A binder for this nucleotidyltransferase domain-containing protein had to cover a chemically mixed site, where aromatic and aliphatic side chains lie beside aspartates. Burying the greasy groups is favorable, but stripping water from a carboxylate is costly unless a polar partner replaces it.

The target sequence: MGFKIGLAEKRKERLERELNRLVPEIIRLGVEKIILFGSLSSNEIHKASDIDLVVVQKTKKRFLERLDEFYNYLKPNVAVDIFVYTPEEFNGMKDRNSFIKYALNKGRIIYEK

The starting design, an 80-residue helical minibinder: NDKKELAIFLLANRIISYLFRSKEYQKAFEEKDEDFEKLLEDIKKKFPPRPSQKKFFKEIVKKSKNAEEFLENLAKEVLQ

Folding the sequences together gives this model.
């Protein structure tokens, strides 16, 4: 009658494997910073858990064009939320934007150029 | 108030990410075969707006004529 803890551990392993695949590929796209946040950062893994990433990238592309490029290149195998900001956007938002503050507060920097 | 703002940004970002991950919507955009009302109903099922998010969602829908404008308006919000 125990809880099926193995499902959460298998989900965590799958998410970590995918994160380990994605990070080098994101770096190859040319980025300044990657912040991991959400359930994988907090170690609160559930069967519906996603990978949540804030990426800082020097780019002239519009916000939606950056996301299109990232998803088409990366082709994630799990549910991945990727949010791509320029350095100017990120630095301008980190003291006022509740989402960026949340990602910095609850997340961790996993890559910085 | 910060919690309401965070809830709004999370909703907007997750909707954007969902639409980019959805093969059904990517195919519809490529073929120009998008049905905006159907898209809105699917989004509401997947991401039902909480009471603190309902005004925001209605405002974005009201000023959007199609899926492209809907995504652009959501994108503008997450960049504030």
């Amino acid at each position: 009658m125990g809880f099926k803890i193995g499902l959460a551990e298998k989900r965590k392993e799958r998410l970590e494997r995918e994160l380990n695949r994605l990070v080098p590929e994101i770096i190859r796209l040319g980025v300044e910073k990657i912040i991991l946040f959400g359930s994988l950062s907090s170690n609160e893994i559930h069967k519906a858990s996603d990978i949540d990433l804030v990426v800082v990238q020097k780019t002239k592309k519009r916000f939606l064009e950056r996301l299109d490029e990232f998803y088409n290149y990366l082709k994630p195998n799990v549910a991945v939320d990727i949010f791509v900001y320029t350095p100017e956007e990120f630095n301008g938002m980190k003291d006022r934007n509740s989402f960026i503050k949340y990602a910095l507060n609850k997340g961790r920097i996993i890559y910085e150029k | 108030n910060d919690k309401k703002e965070l809830a709004i940004f999370l909703l907007a970002n997750r909707i954007i990410s969902y639409l980019f991950r959805s093969k059904e919507y990517q195919k519809a955009f490529e073929e120009k075969d998008e049905d905006f009302e159907k898209l809105l109903e699917d989004i509401k099922k997947k991401f039902p707006p909480r009471p603190s998010q309902k005004k925001f969602f209605k405002e974005i829908v009201k000023k959007s004529k199609n899926a492209e404008e809907f995504l652009e308006n959501l994108a503008k919000e997450v960049l504030q």

All structures and outcomes here were computed, and none was measured.

The first variant changed the binder's Gln26 to Lys and Glu68 to Lys. Gln26, in helix 2, grazed the target's Asn72, while Glu68, in helix 5, had no lasting contact. The binder was now predicted to bind more readily, and it became the running best, with both mutations carried forward. Lys26 only brushed the target's Asp68 and Lys68 made no steady contact, but the binder's Lys23 and Tyr25 gained hydrogen bonds to the target's Asn72 and Asp68, respectively. Added positive charge may have suited this acidic surface, though neither mutation was tested alone.

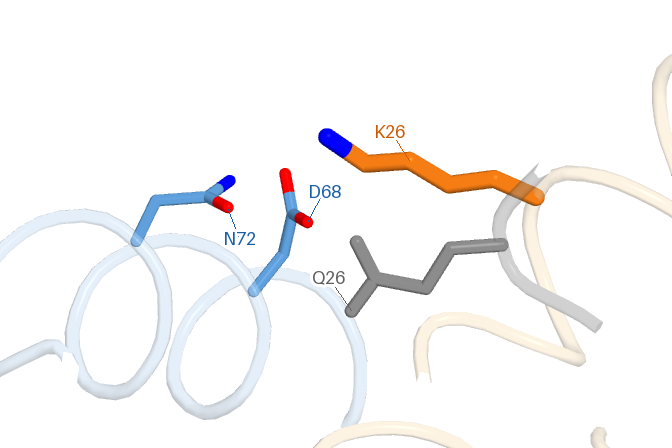
Binder Gln26 to Lys beside target Asp68 and Asn72, with the old side chain gray, the new one orange and target residues blue. Dashes in these pictures mark polar contacts in a single prediction; the discussion ignores those that don't recur across predictions.

The binder's Phe20, in helix 1, lay against the target's Leu64, Leu67, Asp68 and Tyr71. Checked in silico, Phe20 to His looked like a downgrade. Histidine hydrogen-bonded to Asp68 but lost Leu64, and the binder's Tyr25 let go of Asp68. A polar ring probably suited this largely hydrophobic patch less well.

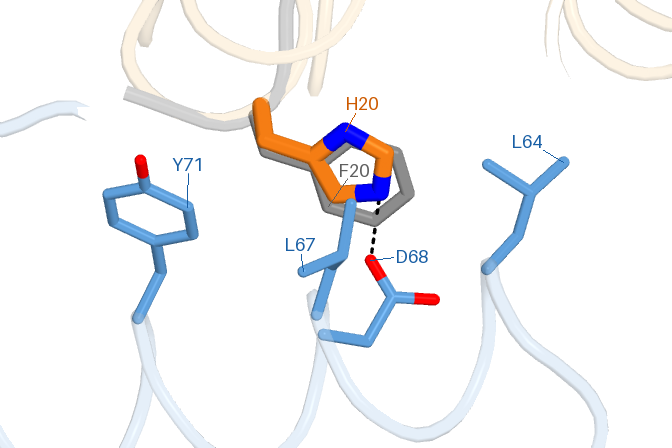
Binder Phe20 to His, with target Leu64, Leu67, Asp68 and Tyr71.

Leu6 to Phe and Arg21 to Glu came together in the binder's helix 1. Leu6 touched the target's Ser98, Phe99 and Tyr102, while Arg21 rested on its Tyr71 and Ala79 and formed a salt bridge with its Asp81. The model said the pair weakened the interface. Phe6 lost Ser98, and Glu21, despite a hydrogen bond to the target's Val80 backbone, lost Ala79 and put negative charge near Asp81. Repulsion was a plausible cause, but either mutation could have contributed.

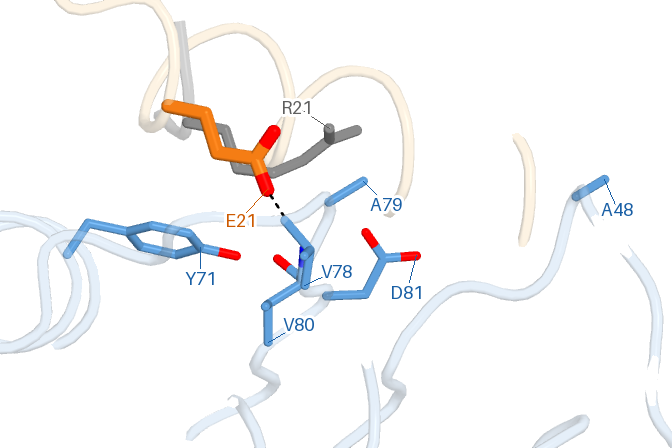
Binder Arg21 to Glu, with target residues including Tyr71, Ala79, Val80 and Asp81.

Another variant combined the binder's Phe9 to His and Arg14 to Lys. In the running best, Phe9 contacted the target's Asn97 and Phe99, and Arg14 its Ala48. Binding was predicted to be essentially unchanged. His9 only skimmed its former partners, while Lys14 formed salt bridges with the target's Asp50, Asp52 and Asp81. A loss and a gain may have cancelled, or neither mattered much.

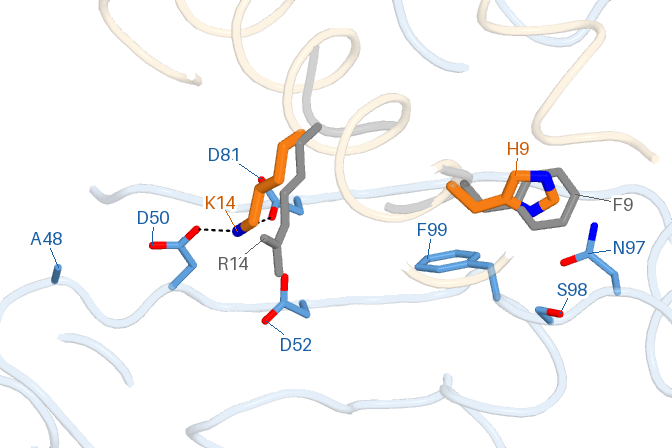
Binder Phe9 to His and Arg14 to Lys, with target residues including Asp50, Asp52, Asp81, Asn97 and Phe99.

Arg14 to Glu reversed the charge of the binder side chain resting on the target's Ala48. In the predictions, this variant performed like the running best. Glu14 found no steady partner, suggesting that the Ala48 contact was worth little.

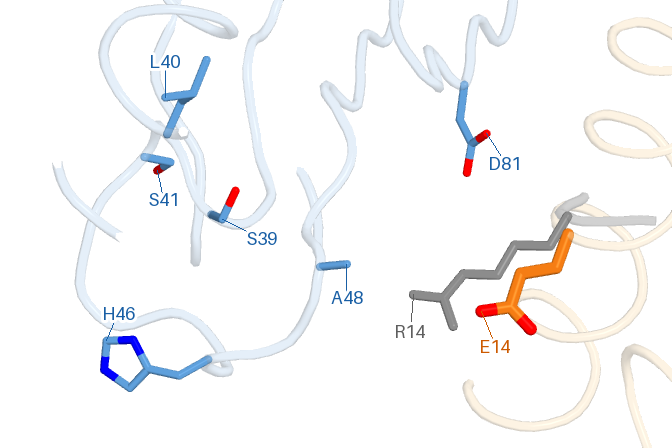
Binder Arg14 to Glu, with target residues including His46, Ala48 and Asp81.

Arg14 to Ser shortened that same binder side chain, which had touched only the target's Ala48. The computed verdict was inconsequential. Ser14 also made no lasting contact, so neither length nor charge appeared important here.

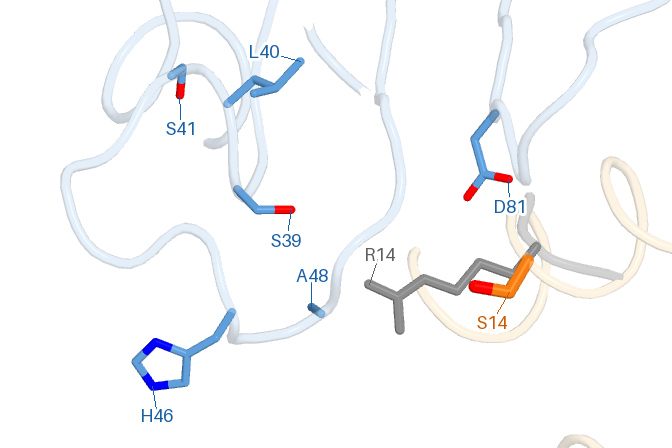
Binder Arg14 to Ser, with target residues including His46, Ala48 and Asp81.

Phe20 to Glu replaced the binder's ring on the target's Leu64, Leu67, Asp68 and Tyr71 with a carboxylate. The binder was now expected to bind less readily. Glu20 kept Leu67 and Tyr71, but lost Leu64 and brought like charge close to Asp68. Poorer hydrophobic cover and repulsion probably outweighed a new salt bridge from the binder's Lys26 to that aspartate.

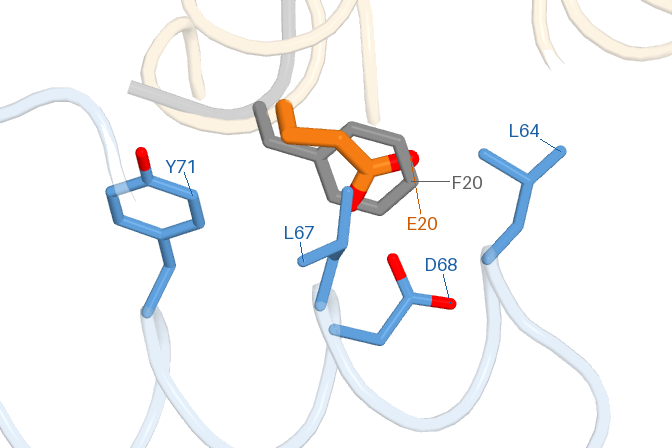
Binder Phe20 to Glu, with target Leu64, Leu67, Asp68 and Tyr71.

The binder's Arg21 to His altered the side chain spanning the target's Tyr71, Ala79 and Asp81. In silico, it looked like a step down. His21 gave up all three and touched only the target's Pro76, apparently lacking the reach to cover the same surface.

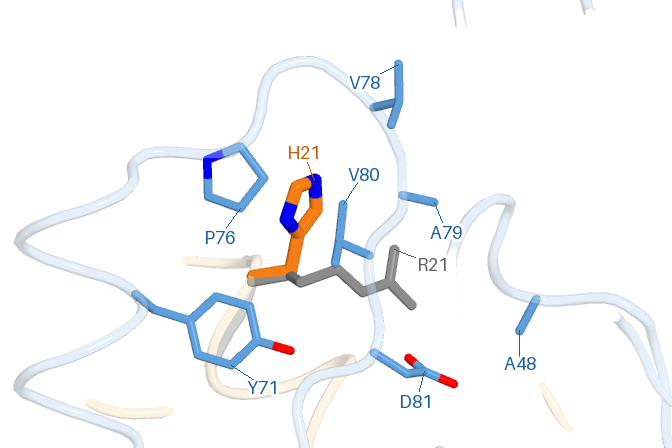
Binder Arg21 to His, with target residues including Tyr71, Pro76, Ala79 and Asp81.

Phe20 to Ile was paired with Tyr25 to His in the binder. Phe20 covered the target's Leu64, Leu67, Asp68 and Tyr71, while Tyr25 leaned on Asp68 and hydrogen-bonded to it. The model said the interface was about as strong as before. Ile20 retained only Leu67 and Tyr71, and His25 had no stable contact. Since isoleucine also lost Leu64, the earlier setbacks at position 20 probably owed more to polarity than to that contact, although the second mutation clouded the comparison.

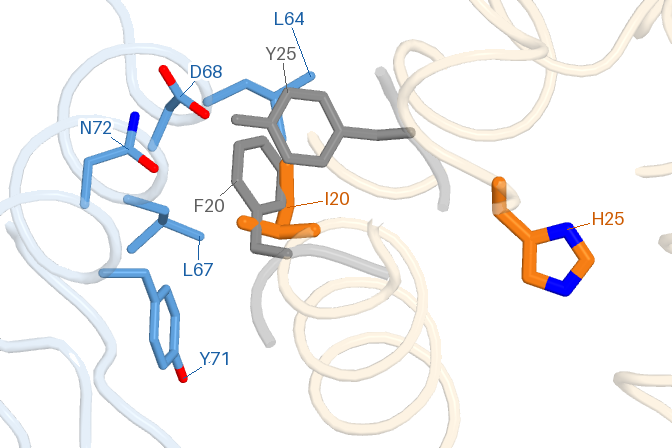
Binder Phe20 to Ile and Tyr25 to His, with target Leu64, Leu67, Asp68, Tyr71 and Asn72.

The binder's Asn13, in helix 1, touched only the target's Phe83. In the computational screen, Asn13 to Arg was predicted to strengthen binding, and it was carried forward in the new running best. Arg13 lay against the target's Phe37, Asp81, Phe83 and Phe99, formed a salt bridge with its Asp52, and hydrogen-bonded to the backbone of its Leu53 and Asp81. The binder's Phe9, Ile16 and Val78 also settled onto Phe83. Arginine likely fitted because its long stem could cross the aromatic rings while its charged tip satisfied the polar groups beyond.

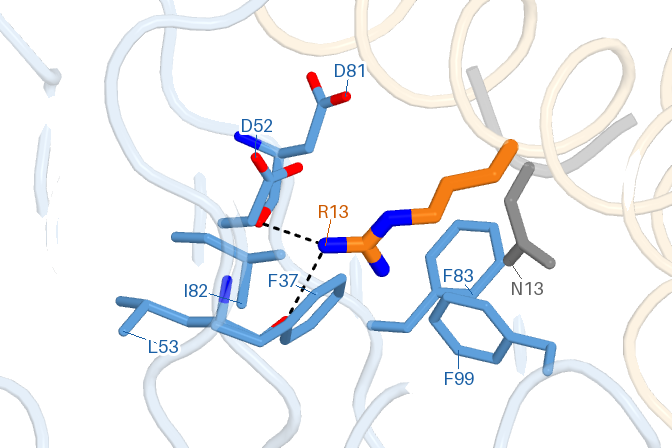
Binder Asn13 to Arg, with target residues including Phe37, Asp52, Leu53, Asp81, Phe83 and Phe99.

Arg13 to Pro and Phe20 to Arg changed both the binder residue reaching the target's Asp52 and phenylalanines and the one covering its Leu64, Leu67 and Tyr71. The predictions placed this variant far below the running best. It could not be reliably positioned on the target. Proline may have disrupted helix 1, and arginine may have suited the leucines poorly, but their effects could not be separated.

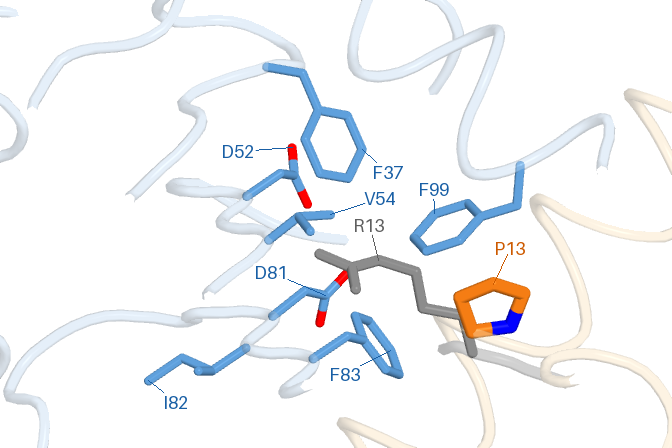
Binder Arg13 to Pro, with target residues including Phe37, Asp52, Asp81, Phe83 and Phe99.

Arg13 to Leu put a hydrocarbon where the binder had engaged the target's three phenylalanines, Asp52 and nearby backbone. The computed verdict was detrimental. Leu13 kept Phe83 and Phe99 but none of the polar bonds, and the binder's Phe9, Ile16 and Val78 came off Phe83. Hydrophobic contact alone seemed unable to replace arginine's reach and charge.

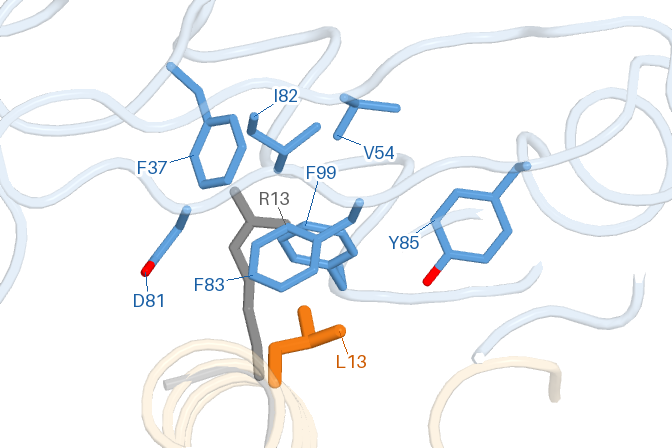
Binder Arg13 to Leu, with target residues including Phe37, Asp81, Phe83 and Phe99.

The binder's Arg21 by then rested on the target's Tyr71 and Ala79 without a salt bridge. With Arg21 to Tyr, it was predicted to bind much as before. Tyr21 kept both contacts and added the target's Pro76 and Val78. Covering this surface, which histidine and glutamate had done less fully, seemed to matter more than positive charge.

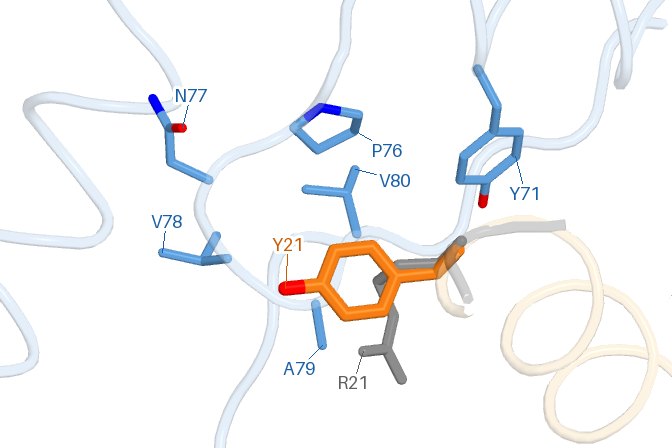
Binder Arg21 to Tyr, with target residues including Tyr71, Pro76, Val78 and Ala79.

Tyr25 to Lys replaced the binder ring that leaned on the target's Asp68. In silico, it looked like a downgrade. Lys25 made no steady contact, although the binder's Lys26 gained a salt bridge to Asp68. His25 had lost the same contact without a net penalty in its double variant, so the contacts did not fully explain this result.

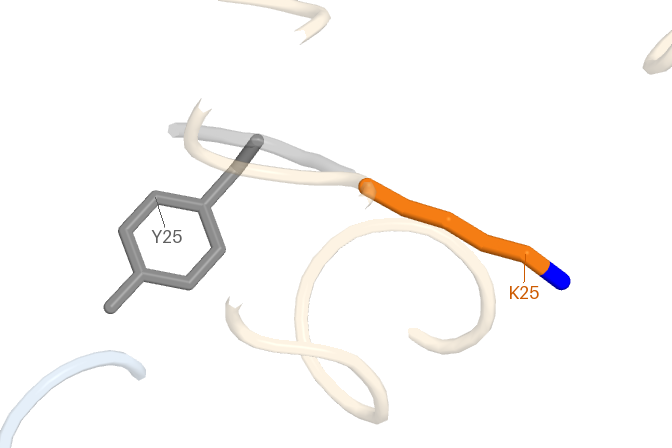
Binder Tyr25 to Lys, with the old binder laid onto the new pose and no target residue close enough to draw.

Arg13 to Pro was also combined with Ile16 to Gln. The binder's Arg13 held its network around the target's Asp52 and phenylalanines, and Ile16 touched the target's Phe83. The model said the pair greatly weakened the interface. No dependable bound arrangement emerged. Proline, which cannot donate a helical backbone hydrogen bond, was the shared suspect in both variants containing it, but was never tested alone.

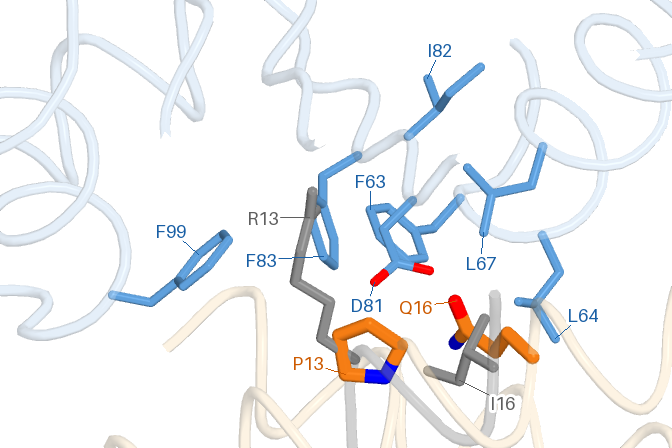
Binder Arg13 to Pro and Ile16 to Gln, with target residues including Leu67, Asp81, Phe83 and Phe99.

Leu71 to Trp and Leu79 to Phe enlarged two side chains in the binder's helix 5. Leu71 touched the target's Leu64, and Leu79 its Phe63 and Tyr85. The screen predicted a large loss of binding. The binder's placement became uncertain, leaving no contacts to interpret. One or both rings may have crowded the interface or the binder's own core.

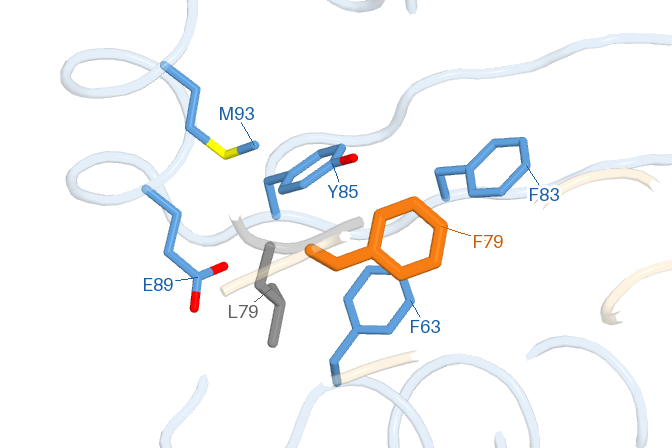
Binder Leu79 to Phe, with target residues including Phe63, Phe83 and Tyr85.

The best design overall carried Gln26 to Lys, Glu68 to Lys and Asn13 to Arg. It was predicted to bind far better than the starting design, with a confidently modelled interface.

Its sequence: NDKKELAIFLLARRIISYLFRSKEYKKAFEEKDEDFEKLLEDIKKKFPPRPSQKKFFKEIVKKSKNAKEFLENLAKEVLQ

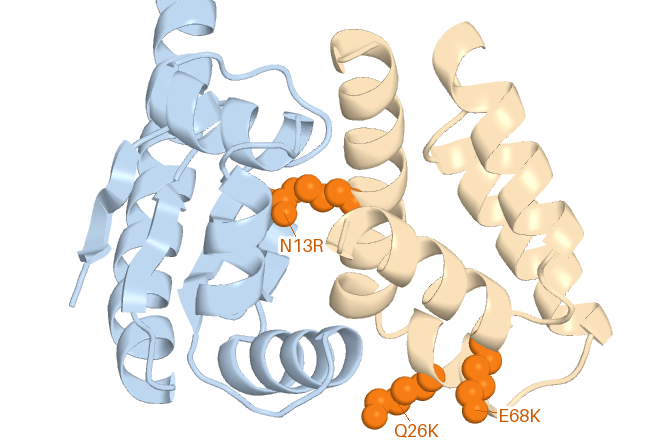
The final complex, with the target pale blue, the binder pale orange and side chains that differ from the start as orange spheres.

The predictions favored arginine at binder position 13, crossing the target's Phe37, Phe83 and Phe99 to reach its Asp52 and backbone. They favored a hydrophobic side chain at binder position 20, against the target's Leu67 and Tyr71, and a long or broad one, arginine or tyrosine, at 21, over the target's Tyr71 and Ala79. Tyrosine was preferred to lysine at binder position 25, the lysines at 26 and 68 helped as a pair, and position 14 was permissive.

The binder's Leu6, Phe9, Leu10 and Ile16 completed the hydrophobic cover around the target's Phe83 and Phe99, while its Leu71, Ala75, Val78 and Leu79 covered the target's Phe63, Leu64 and Tyr85, though none was varied alone. The predictions argued against histidine or glutamate at binder position 20, histidine at 21 and leucine at 13. On the evidence of double variants only, they also disfavored glutamate at 21, proline at 13, and bulky aromatics at 71 and 79 together.